The target is DinB, a damage-inducible protein from a Chloroflexota bacterium.

Target sequence, possibly a single domain: MDKAALQDLFAYTGWAWDQIRARIPDETTLRTAAPGSGWPALRNCLAHIVLAYDRWVPAIVDLKSRPMPGLAPDDFQTWLQVDAHRRRTRDPLQSHLEAWSDDELRKPHEVDVDGEQIQYSRGELVTHLLLHERGHHGDVTTLFWQLGFDPETVLEYRFHLGRQPRG

The binder is a nanobody, numbered sequentially along its chain, and it starts as: QVQLVESGGGLVQPGGRLRLSCAASGFTGPIGLMQWYRQSPGTERELVAAILMRVPFTDYGDSVKGRFTISRDNAKTTVYLEMNSLKPEDTATYYCSANANNRIYWGRGTQVTVSS

Folding the sequences together gives this model.
Amino acid sequence: MDKAALQDLFAYTGWAWDQIRARIPDETTLRTAAPGSGWPALRNCLAHIVLAYDRWVPAIVDLKSRPMPGLAPDDFQTWLQVDAHRRRTRDPLQSHLEAWSDDELRKPHEVDVDGEQIQYSRGELVTHLLLHERGHHGDVTTLFWQLGFDPETVLEYRFHLGRQPRG
Amino acid sequence: QVQLVESGGGLVQPGGRLRLSCAASGFTGPIGLMQWYRQSPGTERELVAAILMRVPFTDYGDSVKGRFTISRDNAKTTVYLEMNSLKPEDTATYYCSANANNRIYWGRGTQVTVSS
């Protein structure tokens, strides 16, 4: 993907996160148990999305991944905690995406992934991380359905584009 | 009009039993989740029990596990809370909630008092 496409995909995942955030005004919903997604609760799914940035942003920026952090029992219990961690991991990546050229994004690097050197471009790793996040939107909509929130609340890319059917 | 009406509260002795009901009416779409919360003066609301309406799943607050049972009657859209082995610590206003139509709806509450 070129720089413009990666920036749009990054903006899409930010927009989709805001849709998820706005749908759940009550913090107790983060912790409400629902079995059908493979996650114990929404908290666990959202934490997995956010913590993947702790693993992959170092690989994108510094060419060395970090282990996926564990989810502590007292973490991701409130929107304040969730929002703070989301910004802390997303803001540095946004700054780098604005600064990198298409050539810098396409350039192959030897990247240390858990001690193994694997060839990736920064663009490929950004794509991986954003598609990983998008993949978990399916889990989020499953949780929403079970919890009584409308899954038609729409994490589809076309709604990020703001386009509507003609009547 | 969307309504959640709790009933069945009252005064009971320690070790006693009560059954709370929450009748849901006026919903135009499916209800996905119904819950019981409780609140004592000076405290935050506490989850007591939850029931998913579309899959067979219930959950309970740690302090009531093994003593309270949530159940439902889908024909009436009514949820029940069977409270056994009641303790003075269970004294609170009990609230029913329902998640539907991308909103959380609350009942007005029913008082449960457990006192010698």

The site joins two stretches of the target, one between Asp26 and Gly36 and the other from Trp145 to Asp150, each part helix and part loop. Every structure and outcome here comes from computed models of the complex, and nothing is measured. Each design is compared with the parent sequence, meaning the best one so far.

What happens when binder Phe57 goes to Trp and Asn99 to Asp? Phe57, in CDR2, rests on target Ala33 and Pro35, while Asn99, in CDR3, touches target Gly148 and hydrogen-bonds to the Leu147 backbone. The calculation disfavors this design and finds no reliable pose. Trp may be too bulky, or Asp may fail because it cannot donate a hydrogen bond as Asn can.

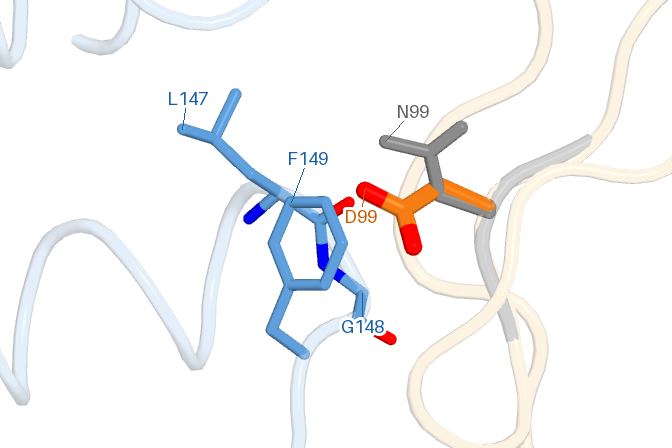
Asn99 to Asp, overlaid on the parent pose near target Leu147, Gly148 and Phe149, with the old side chain gray, the new one orange and the target blue. Here and below, any dashes link polar atoms that lie close in one sampled model; the text follows the consensus of the predictions, so the two can differ.

How does the binder respond to Gly32 to Gln with Leu52 to Gln? Gly32, in CDR1, only grazes target Gln146 through Gly148, whereas Leu52, in CDR2, lies against target Ala34 and Gln146. The modelled interaction gets weaker, and the placement becomes uncertain. Replacing a nonpolar contact with a flexible amide is one possible cause.

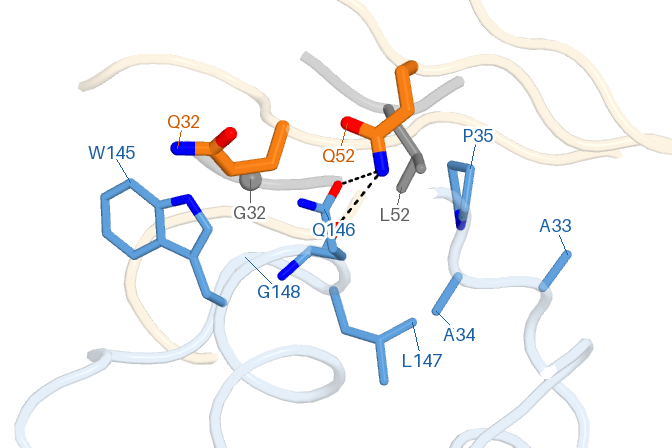
Leu52 to Gln and Gly32 to Gln, with target Ala33 to Pro35 and Trp145 to Gly148.

Does charge matter at binder Asp59, a CDR2 residue touching target Ala33? Asp59 to Asn scores about level with the parent sequence, which is retained. Asn makes the same contact, so this spot seems indifferent to the charge.

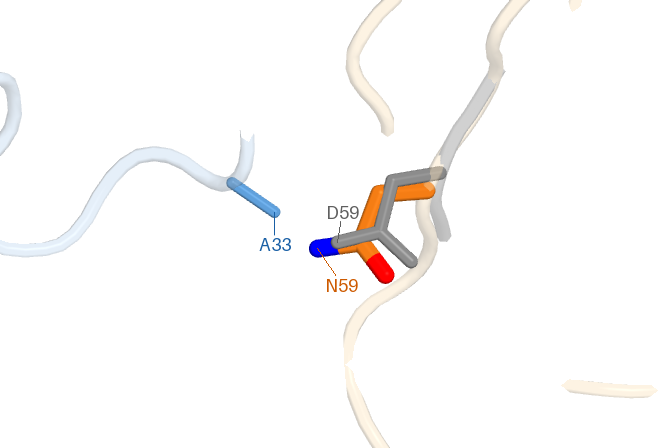
Asp59 to Asn beside target Ala33.

What about the binder substitutions Leu33 to Tyr and Leu52 to Tyr? Leu33, in CDR1, meets target Thr32 and Leu147, and Leu52 meets Ala34 and Gln146. The predicted effect is negative, with no dependable arrangement of the chains. Either ring could crowd a space that accommodates leucine.

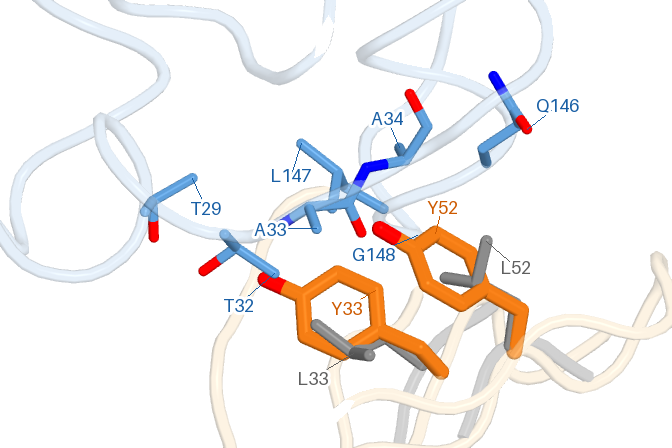
Leu52 to Tyr and Leu33 to Tyr, overlaid on the parent pose near target Thr32, Ala34, Gln146 and Leu147.

Suppose binder Gly32 goes to Gln, at the edge of target Gly148, while Leu52 goes to His, against Ala34 and Gln146? The prediction is essentially unchanged, and neither substitution is kept. Gln32 now touches target Gly148, and His52 contacts Pro35 and hydrogen-bonds to both the backbone and side chain of Gln146. However, binder Leu33 loses target Thr32 and Leu147, and binder Arg54 stops pressing on Trp145, so gains and losses may cancel. With Gln32 present, His evidently suits position 52 better than Gln does.

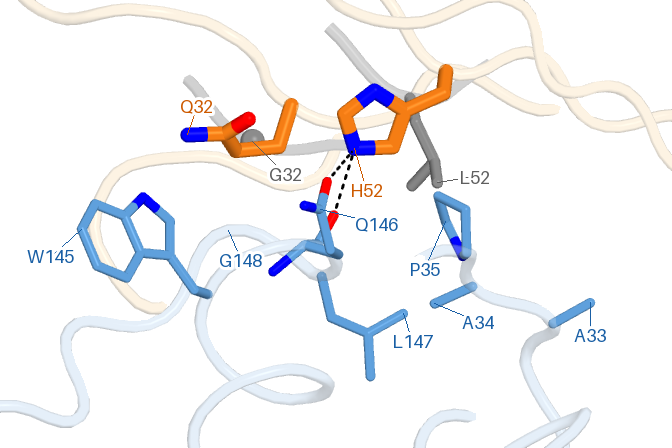
Leu52 to His and Gly32 to Gln, with target Ala34, Pro35, Gln146 and Gly148.

What follows from binder Phe57 to Trp with Asn99 to Phe? These positions hold the contact with target Ala33 and Pro35 and the hydrogen bond to Leu147. By the model, the design is less likely to bind, and it has no settled pose. Phe cannot make that side-chain bond, though Trp57, shared with the first design, could also be responsible.

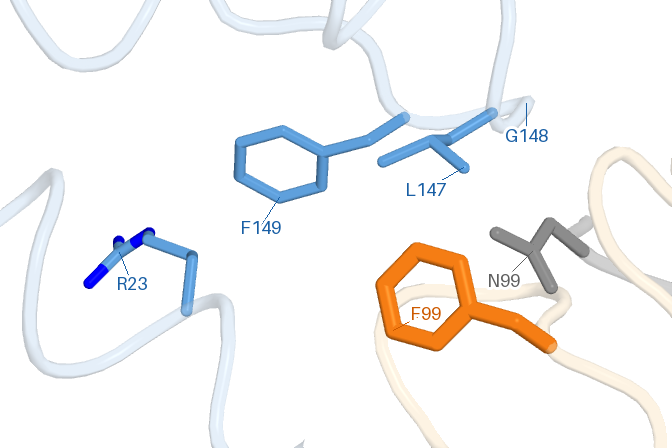
Asn99 to Phe near target Arg23, Leu147, Gly148 and Phe149.

And binder Met53 to Phe, at a CDR2 position with no lasting target contact? The calculation favors it, and it becomes the parent sequence. Phe53 makes no steady contact either, but its neighbors do more: Arg54 reaches target Gly148 and bonds to the Phe149 backbone, and Val55 meets Pro35. Binder Leu33 lets go of target Thr32. The ring may act indirectly, by shaping the loop.

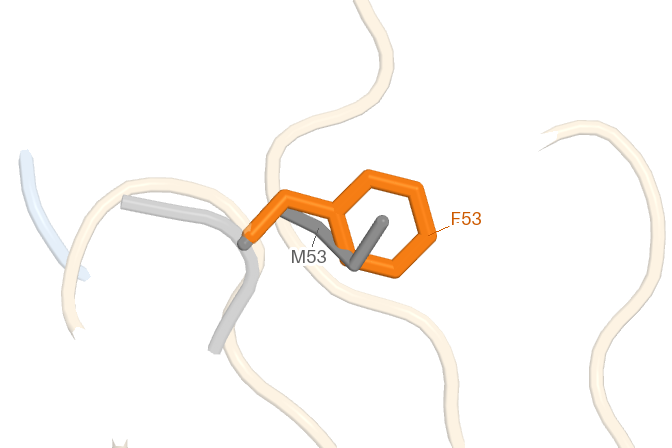
Met53 to Phe, with no target residue near enough to draw.

How do binder Leu52 to Ile and Arg54 to His fare? Leu52 sits on target Ala34 and Gln146, while Arg54 lies along Trp145 and Gly148 and bonds to the backbone of Trp145 and Phe149. The design scores far below the parent sequence and cannot be placed reliably. His probably lacks the reach of Arg, and Ile, branching closer to the backbone, may also fit poorly.

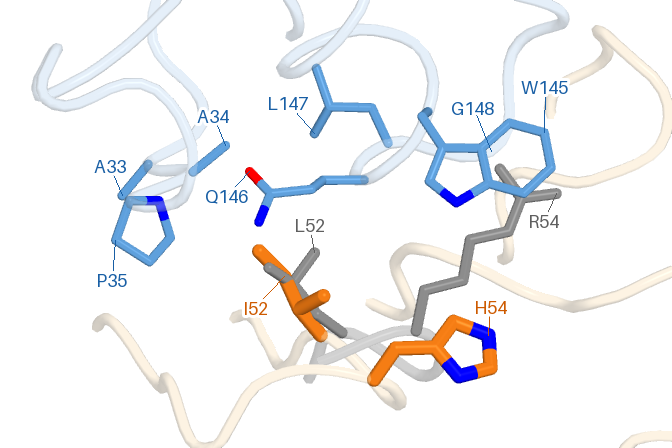
Leu52 to Ile and Arg54 to His, with target Ala34, Trp145, Gln146 and Gly148.

What comes of binder Gly32 to Glu with Phe57 to Tyr? Gly32 skims target Gln146 and Gly148, and Phe57 covers Ala33 and Pro35. The predicted effect is strongly negative, leaving no trustworthy pose. A carboxylate might be repelled by backbone oxygens at the end of the target helix, but the added hydroxyl could contribute too.

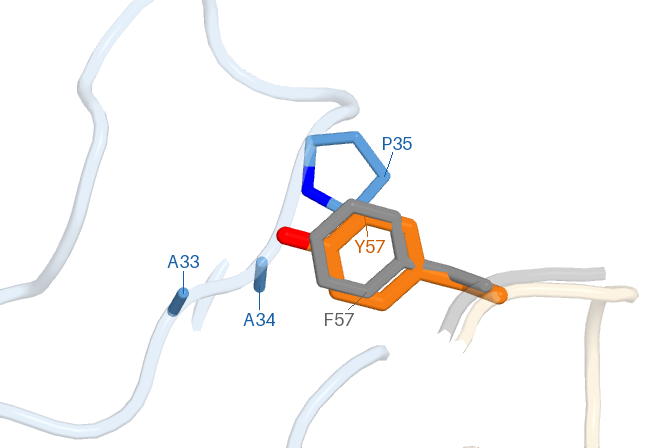
Phe57 to Tyr, overlaid on the parent pose by target Ala33, Ala34 and Pro35.

What if binder Val55 goes to Ile and Asn102 to Ser? Val55, in CDR2, touches target Pro35 and Trp145, and Asn102, in CDR3, touches Asp150 and bonds to its backbone. The modelled interaction gets stronger, and both substitutions carry forward. Ile55 stays on Pro35. Ser102 keeps the Asp150 bond, rests against Phe149 and adds a backbone-to-backbone hydrogen bond with Gly148, although binder Arg54 loses target Gly148 and Phe149. The smaller Ser may let CDR3 settle closer, but its share cannot be separated from that of Ile55.

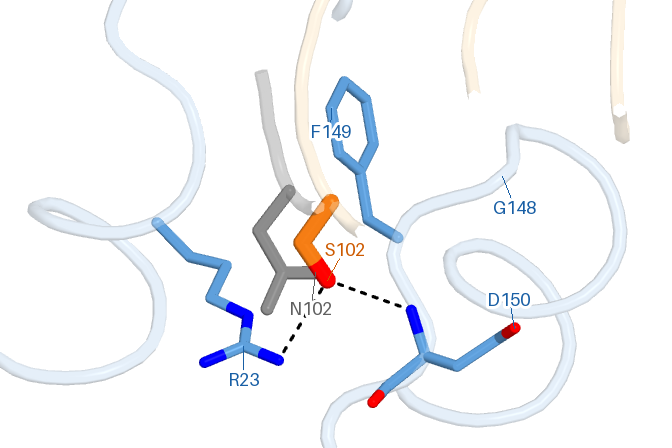
Asn102 to Ser, with target Arg23, Gly148, Phe149 and Asp150.

Where do binder Phe57 to Gly and Arg103 to Lys lead? Phe57 lies over target Ala33 and Pro35, while Arg103, in CDR3, just brushes Phe149. The design is heavily disfavored by the calculation, with its pose unresolved. Lys keeps the charge at a marginal contact, so removing the whole ring seems the likelier cause.

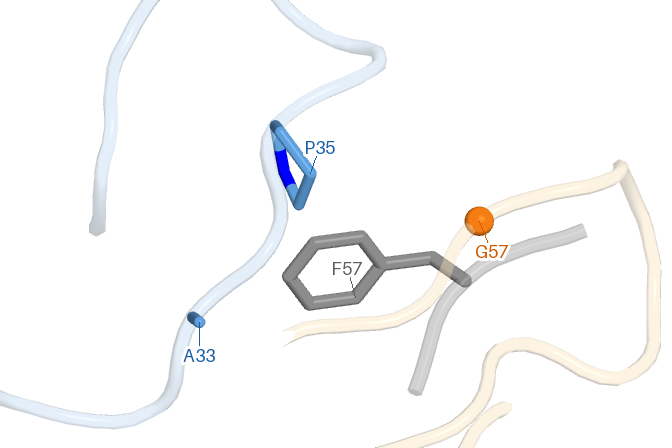
Phe57 to Gly beside target Ala33 and Pro35.

How does binder Leu52 to Asn combine with Phe57 to Tyr? Between them, the old residues cover target Ala33 to Pro35 and Gln146. The model makes binding much less likely and offers no convincing placement. Both substitutions bring polar groups to a largely nonpolar patch, which may explain the result.

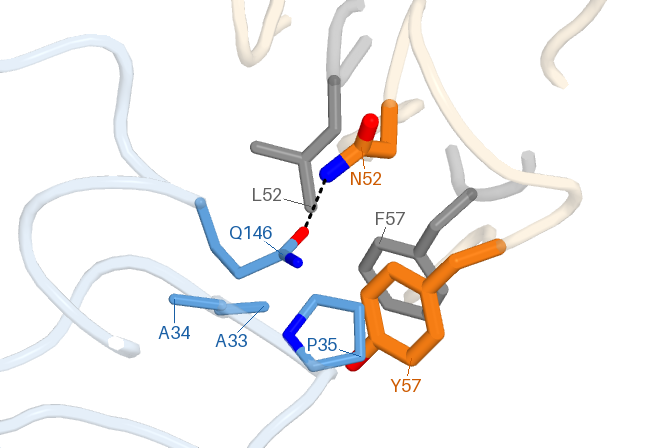
Phe57 to Tyr and Leu52 to Asn, with target Ala33, Ala34, Pro35 and Gln146.

What is the effect of binder Leu52 to Met with Asn101 to Lys? Leu52 contacts target Ala34 and Gln146, and Asn101, in CDR3, scarcely reaches Gly148. This design scores below the parent sequence. Met52 preserves the leucine's contacts, Lys101 forms a backbone-to-backbone bond with target Asp150, and binder Arg54 regains target Gly148 and Phe149. Yet binder Ser102 loses its hold on target Gly148, Phe149 and Asp150, suggesting an unfavorable shift in CDR3, though Met52 is not ruled out.

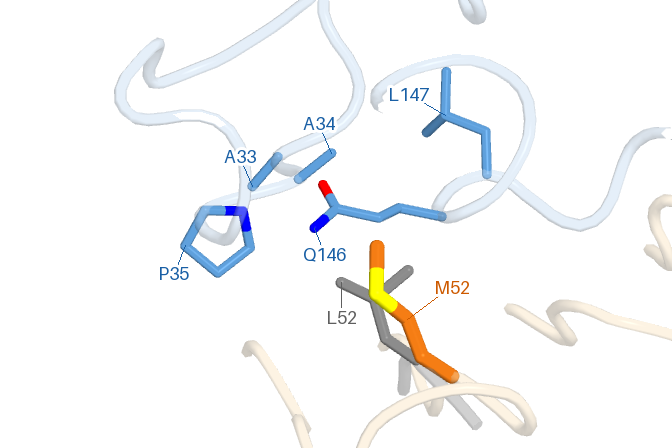
Leu52 to Met, with target Ala34, Gln146 and Leu147.

What does binder Phe57 to Tyr do alone, over target Ala33 and Pro35? The modelled interaction weakens. Tyr touches the same residues, so the contacts do not explain the drop. Its hydroxyl may be poorly accommodated there.

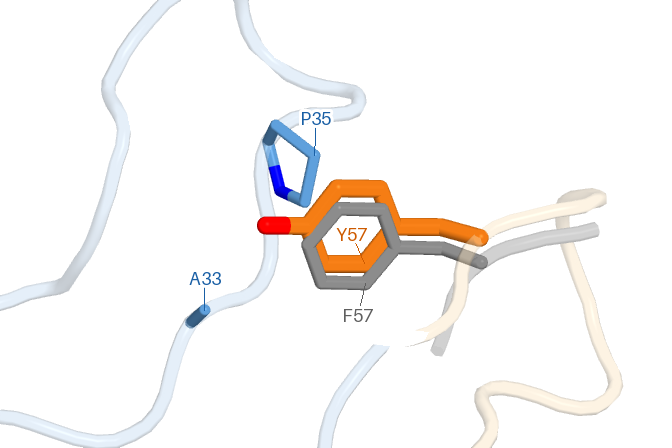
Phe57 to Tyr beside target Ala33 and Pro35.

And how do binder Gly32 to Ala and Asp59 to Asn behave together? Gly32 is at the fringe of target Gln146 through Gly148, and Asp59 touches Ala33. The predicted effect is positive, making this the new parent sequence. Ala32 only grazes target Trp145 through Gly148 and Asn59 keeps Ala33, while binder Leu33 and Asn99 lose contact with target Leu147 and Phe149, respectively. No new contact accounts for the gain. Asn59 alone was neutral in an earlier background, which hints that Ala32 steadies CDR1 without establishing it.

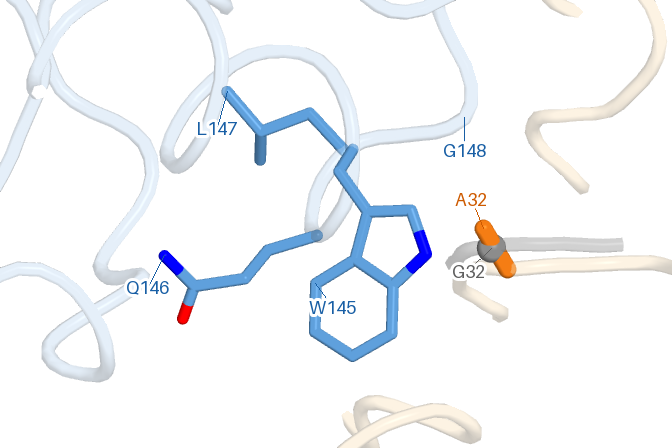
Gly32 to Ala near target Trp145, Gln146, Leu147 and Gly148.

What does the model make of binder Phe57 to Leu, facing target Ala33 and Pro35? It scores far below the parent sequence, and no firm pose emerges. Leu is also hydrophobic, so the position appears to need shape as well, probably a flat ring against the proline.

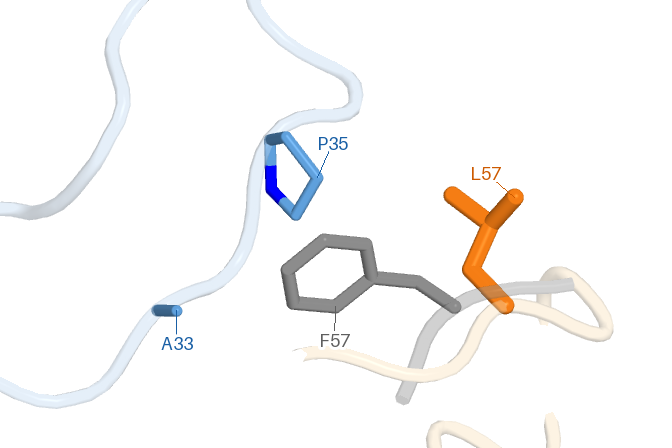
Phe57 to Leu beside target Ala33 and Pro35.

The best design overall carries Gly32 to Ala, Met53 to Phe, Val55 to Ile, Asp59 to Asn and Asn102 to Ser. It scores far above the start, with a confidently predicted interface.

Its sequence is: QVQLVESGGGLVQPGGRLRLSCAASGFTGPIALMQWYRQSPGTERELVAAILFRIPFTNYGDSVKGRFTISRDNAKTTVYLEMNSLKPEDTATYYCSANANSRIYWGRGTQVTVSS

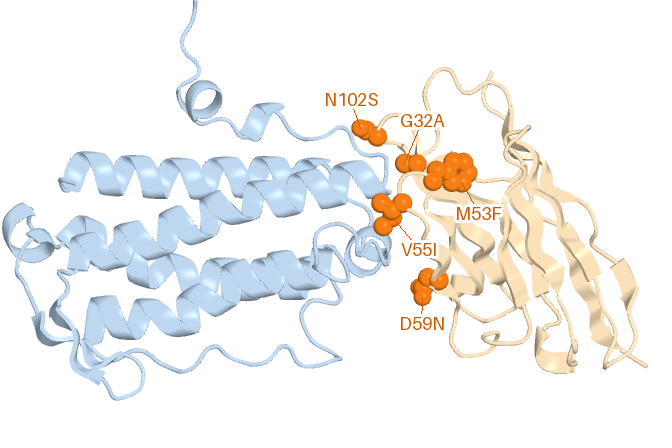
The final complex, with the target pale blue, the binder pale orange and the side chains that differ from the start as orange spheres.

The predictions favor a binder that covers the target's Ala33 to Pro35 loop with nonpolar side chains from CDR2. Phe57 has the clearest support, since Tyr and Leu each score lower on their own. Leu52 spans target Ala34 and Gln146, and Ile55 spans Pro35 and Trp145. Behind them, Phe53 seems to support the loop, while position 59 accepts Asp or Asn.

Along target Trp145 to Phe149, the predictions favor hydrogen bonds to the backbone: from a long Arg54 to Trp145, from Asn99 to Leu147, and from the main chain of a small Ser102 to Gly148. Binder Ile104 adds nonpolar contact with target Phe149, and a small Ala suits binder position 32.

The models argue most firmly against replacing Phe57. They also discourage Gln, Asn, Tyr or Ile at binder position 52, Glu at 32, shortening Arg54 and replacing Asn99, although those warnings all come from paired substitutions.